Substitutions in a minibinder against a Colwellia DUF469 family protein

The target is a DUF469 family protein from Colwellia: MHSRKSRRLRKKLYLDEFAVMGVELDCNLTCKDESELATIMDDFFVYVDTLNLCVGGGGDLTSFAGFISSQERYGSVTESDISSISNWLKGQNIVAEFNMGKLVDANYGT

The starting minibinder is: PPRFWFIQVNGYYIRLPAGDWFDFPSPRAIFREFKESSFEEKVEILAEHSGMKESEVRRAFKRPR

The predicted pose of the binder on its target:
Amino acid sequence: MHSRKSRRLRKKLYLDEFAVMGVELDCNLTCKDESELATIMDDFFVYVDTLNLCVGGGGDLTSFAGFISSQERYGSVTESDISSISNWLKGQNIVAEFNMGKLVDANYGT
Amino acid sequence: PPRFWFIQVNGYYIRLPAGDWFDFPSPRAIFREFKESSFEEKVEILAEHSGMKESEVRRAFKRPR
């Protein structure tokens, strides 16, 4: 059965089978100064890039929050990616606690 | 301690101090604005939200791929 929107249009709009998933992250830190903060943030950005993912958000010395999505146009964050990032965060002495959200639609999600 | 915001896309990343008057979009809104935009559009958006000049934002990006 064909929908009213064509496959080409659904792909352009990231609808249905072309939906892409992302995830929210909240992380509590125990950085003692800006140097430790800069180090953990730089290391985090590099690690996320190694997974072919991107991230944006904000923070301070005590915490940061971000949204993680795939660098690929039609790629999604996966449960495996969430596990990889969680394991990386668990290995960081200055990460006190963190919470990874559920996978959500990166364009339209709630 | 200062507040900051950050973006990492395609190996490029930037972390900038946020001013008290800066209205930073939510993490998900950052994704929606940034994934499909050109580098120049990213610079414009970041300058608007940070209160920095575009030249300063451009120089603050690190490690191009």

All structures and binding outcomes here come from computation, not measurement.

The first mutant makes I7V and R28L in the starting design, the initial incumbent. Binder I7 only grazes target V55 and G56, while helical R28 forms a salt bridge with target E24 and contacts F67 and G109. The mutant is predicted to grip about as tightly as the incumbent and is not kept. L28 has no lasting contact, suggesting that the arginine's interactions are dispensable.

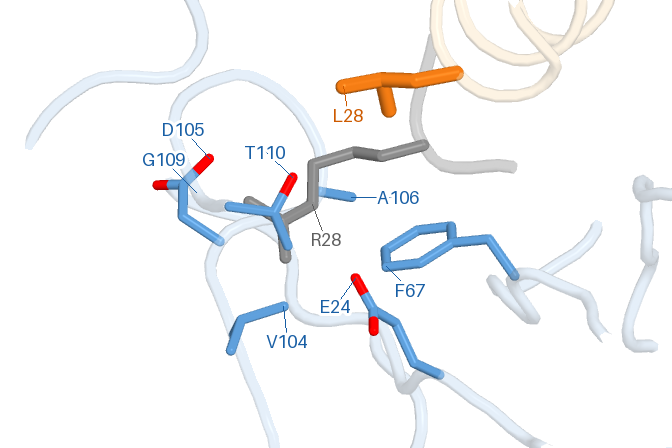
R28L, with the old side chain gray, the new one orange, and target residues including E24, F67 and G109 blue. The close-ups each come from a single predicted structure, whose polar contacts are dashed; the description keeps to bonds found in a majority of the models.

F4M and K35Q change a first-strand ring lying against target L37, M41, G59 and D60, and a helical lysine that skims the target. The incumbent is by far the better predicted binder. The mutant cannot be placed reliably, so contacts offer no explanation.

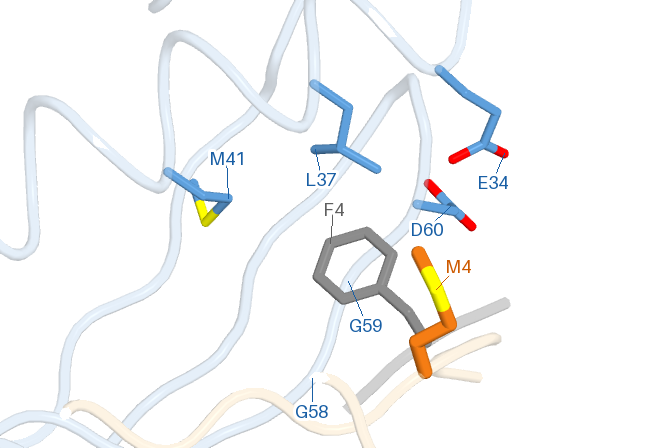
F4M beside target L37, M41, G59 and D60.

Q8K and Y13S alter strand residues that both touch target F45, with Q8 also meeting target D49, L53 and V55, and Y13 target D42. The computed verdict is an equivalent binder, and the incumbent stays. K8 gains a salt bridge to target D49 but loses the hydrogen bond to L53, and S13 keeps only target F45. Gains and losses may cancel.

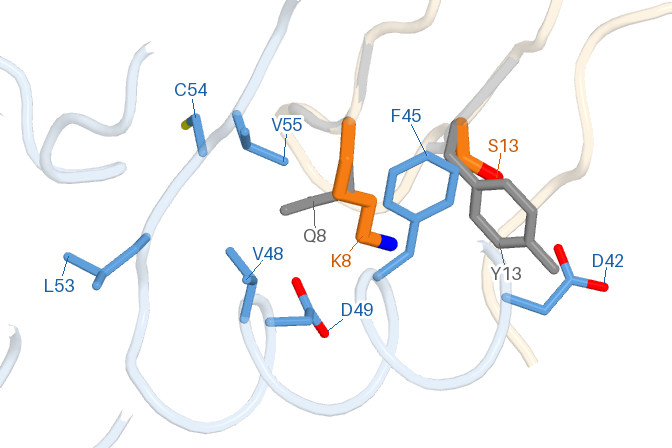
Q8K and Y13S near target D42, F45 and D49.

F4Y, Q8L and R32Q change binder residues resting on target M41, F45 and N107, respectively. With these substitutions, the binder is expected to hold more loosely than the incumbent. No dependable complex emerges, and the cause cannot be separated out.

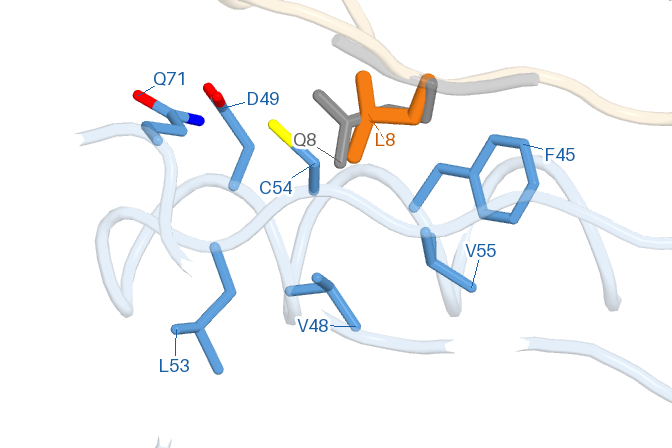
Q8L near target F45, V48 and D49.

F4Y next accompanies E36Q, in a loop where the glutamate hydrogen-bonds to target Y14 and pairs with R73. Of the two designs, the incumbent is predicted to bind better. The mutant's placement is uncertain; the lost charge, the added hydroxyl or both could matter.

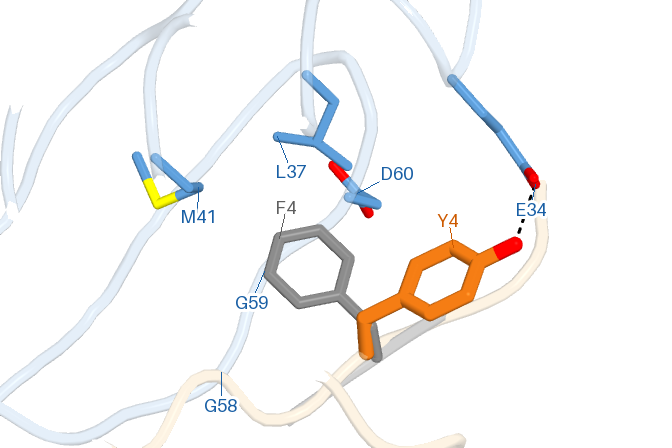
F4Y beside target L37, M41 and D60.

V9I, R15N and R65F replace a valine on target C54, a second-strand arginine on target M41 and a terminal arginine with no stable partner. The predicted verdict is an impaired binder. Without a trustworthy arrangement of the chains, the reason stays open.

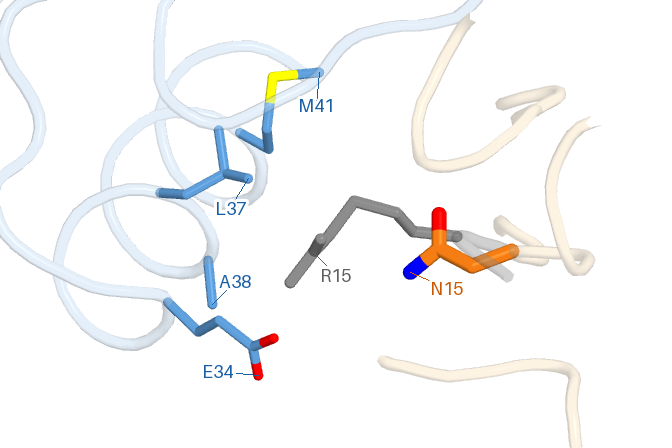
R15N near target E34, L37, A38 and M41.

Q8K, facing target F45 and D49, returns with P27H, where the helix meets target G57. The modelled grip is looser than the incumbent's, with no settled binding position. Suspicion falls on the bulkier histidine, although Q8K was tolerated earlier only alongside Y13S.

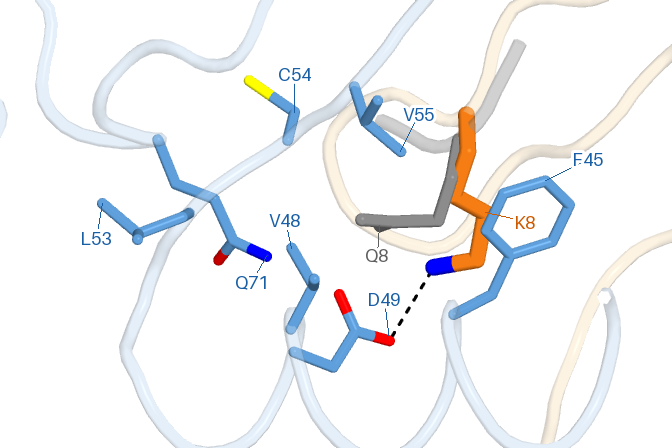
Q8K near target F45, D49 and V55.

F4L and R65H change the ring on target L37 and M41 and the unengaged terminus. Between incumbent and mutant, prediction favors the incumbent by a wide margin. The complex is unresolved, but a second setback on removing this ring suggests that binder position 4 prefers an aromatic.

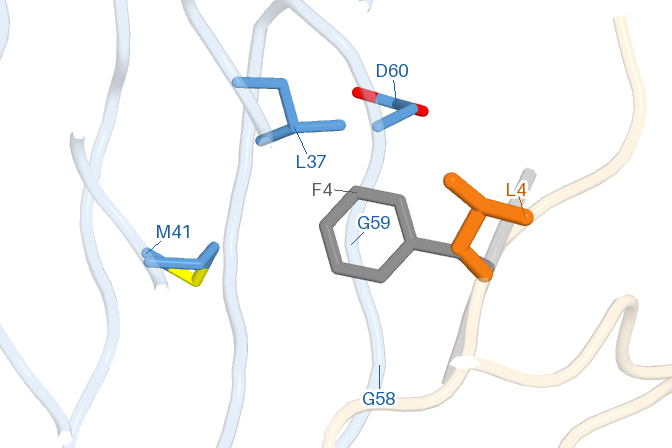
F4L beside target L37, M41 and G59.

F6T, Y13R and R15A come together. Binder F6 nestles among target M41, F45, F64 and the V55 to G58 strand; Y13 touches target D42 and F45, and R15 target M41. The computed verdict is a severely impaired binder, with no reliable placement. Threonine probably cannot fill the space over the target's glycines, though the other substitutions may contribute.

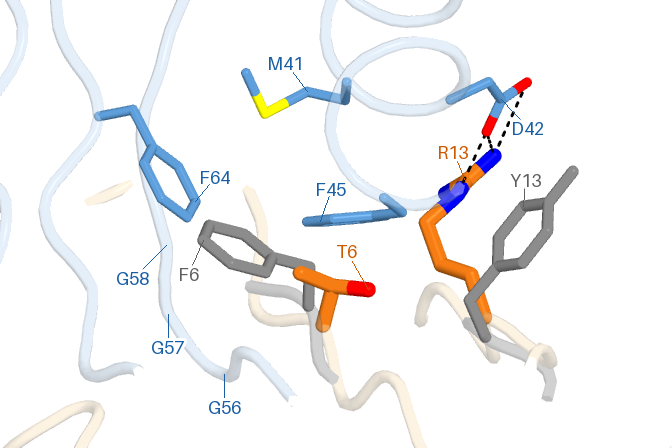
F6T and Y13R among target M41, D42, F45 and F64.

F4M, at the contact with target L37 and M41, is paired with N10D, in a loop that brushes target D49 and Q71. The binder is then predicted to grip less tightly than the incumbent. Its contacts cannot be read with confidence, but ring loss is again a plausible cause.

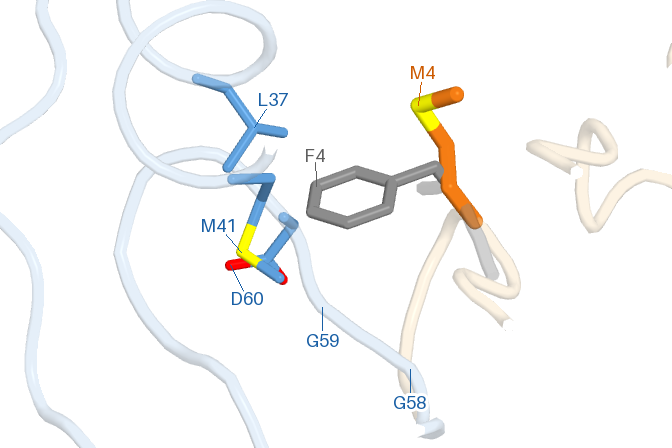
F4M near target L37, M41 and G58 to D60.

Q8M and F31L replace the glutamine over target F45 and D49 and a helical phenylalanine against target F67. Of the two designs, the mutant is the better predicted binder and becomes the incumbent. M8 adds target V48 and keeps the backbone bond to V55, L31 reaches target C54, V55 and G56 as well as F67, and binder N10 engages target Q71. Better nonpolar fit is the likely reason, though neither substitution is tested alone.

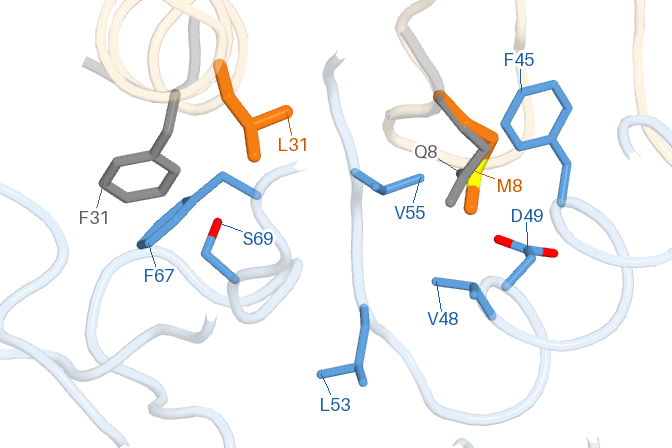
Q8M and F31L with target F45, V48, V55 and F67.

On this background come F4N, N10H and R28Q, at residues touching target G59, Q71, and F67 and G109, respectively. The predicted verdict is a greatly impaired binder. N4 retains only its backbone bond to target G59, and binder F6 loses target V55 and G56. H10 still meets target Q71, and Q28 adds hydrogen bonds to target D105, A106 and T110, but these apparently cannot replace the strand's packing.

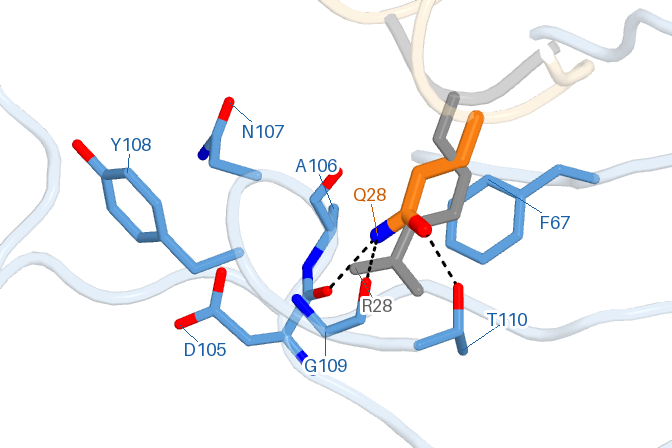
R28Q near target F67, D105, A106 and T110.

R3Q, I7L and P64V change two strand residues that lightly brush the target's V55 to D60 strand and a tail proline on target V46. The binder is now expected to grip far more tightly, and it takes over as incumbent. Q3 makes a backbone bond with target G59 and rests on D60, V64 spreads across target F45, V46 and D49, and L7 remains marginal. Longer strand pairing and broader helix coverage could both contribute.

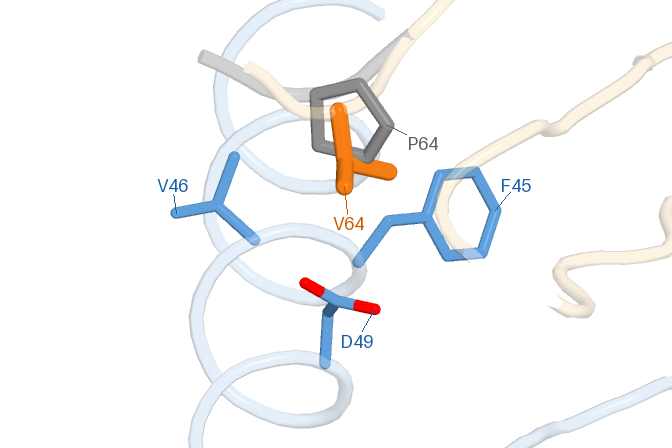
P64V against target F45, V46 and D49.

F4Y and Y13S alter the ring on target L37, G59 and D60 and a tyrosine that hydrogen-bonds to target D42 and touches F45. Prediction favors the mutant over the incumbent, and both substitutions carry forward. Y4 keeps its packing and adds a hydrogen bond to the target D60 backbone; S13 stays on target F45, while binder K62 pairs with target D42. These new polar contacts may explain the gain. Both substitutions appeared earlier in mutants that did not advance, so their value seems to depend on the accompanying sequence.

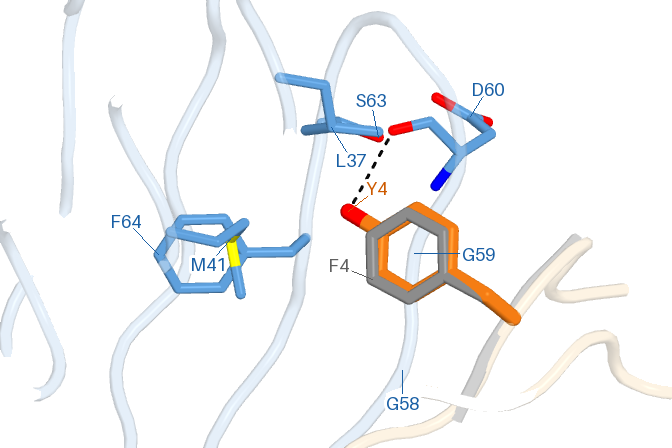
F4Y beside target L37, G59 and D60.

R15Q and R32M remove one arginine contacting target E34 and L37 and another bonded to the target N107 backbone. The computed verdict is an equivalent binder, leaving the incumbent in place. Q15 loses the salt bridge to target E34, and M32 shifts to target A106. Neither arginine appears essential, though a new bond from binder K35 to target S69 may compensate.

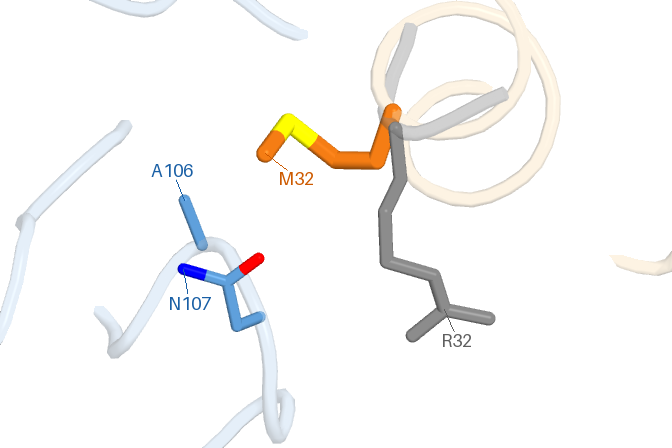
R32M near target A106 and N107.

F6Q and E36M replace the ring among target M41, F45 and F64 and the glutamate bonded to target Y14 and R73. The modelled grip becomes looser than the incumbent's. Q6 keeps its backbone bond but no longer packs against target F64 or V55 to G58, and M36 merely rests on target R73. As with threonine, a smaller polar residue probably underfills the site at position 6, although the lost salt bridge may also count.

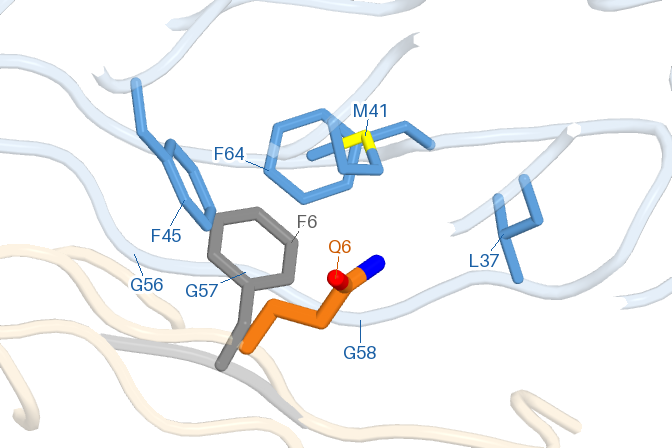
F6Q among target M41, F45, G57 and F64.

P27H and R32M change the proline against target G57 and A65 to F67, and the arginine on target N107. Neither mutant nor incumbent is predicted to bind better, so the incumbent remains. H27 keeps the proline's partners and M32 meets target A106, suggesting that histidine fits in this background.

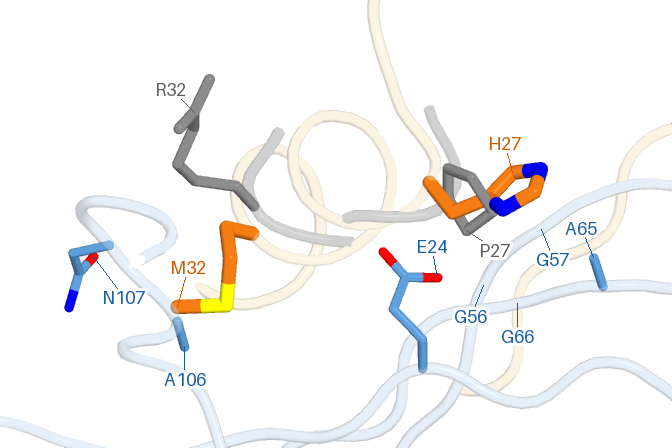
P27H and R32M near target G57, A65, G66, A106 and N107.

The best design carries R3Q, F4Y, I7L, Q8M, Y13S, F31L and P64V. It has a confidently modelled interface and is predicted to bind far better than the start: PPQYWFLMVNGYSIRLPAGDWFDFPSPRAILREFKESSFEEKVEILAEHSGMKESEVRRAFKRVR

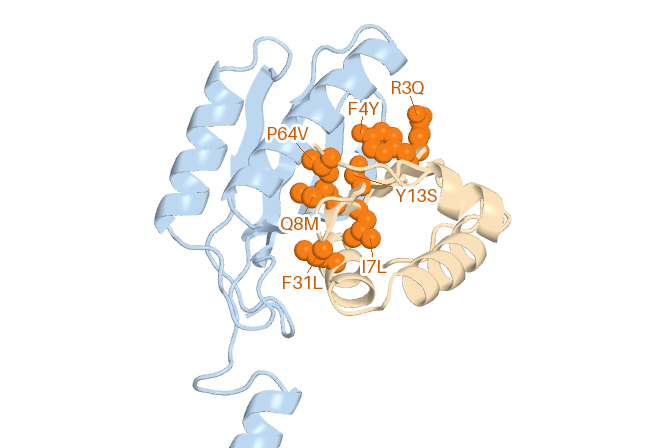
The whole final complex, with the target pale blue, the binder pale orange and side chains that differ from the start as orange spheres.

The predictions favor a binder whose first strand pairs through its backbone with target V55, G57 and G59. That strand does best with an aromatic at position 4 against target L37, phenylalanine at 6 between the target's helix and glycine-rich strand, and methionine at 8 over target F45 and V48. Leucine at 31 near target C54 and F67, glutamine at 3 beside target D60 and valine at 64 on the target helix complete the favored arrangement, although each arrived with other substitutions.

Binder position 13 can be small, and the arginines at 15, 28 and 32 look replaceable. Binder E36, paired with target R73, is worth keeping, since both mutants that change it fare worse, albeit with other substitutions present. Above all, the predictions argue against giving up the ring at binder position 4 or 6, as every mutant that does so is expected to bind more weakly.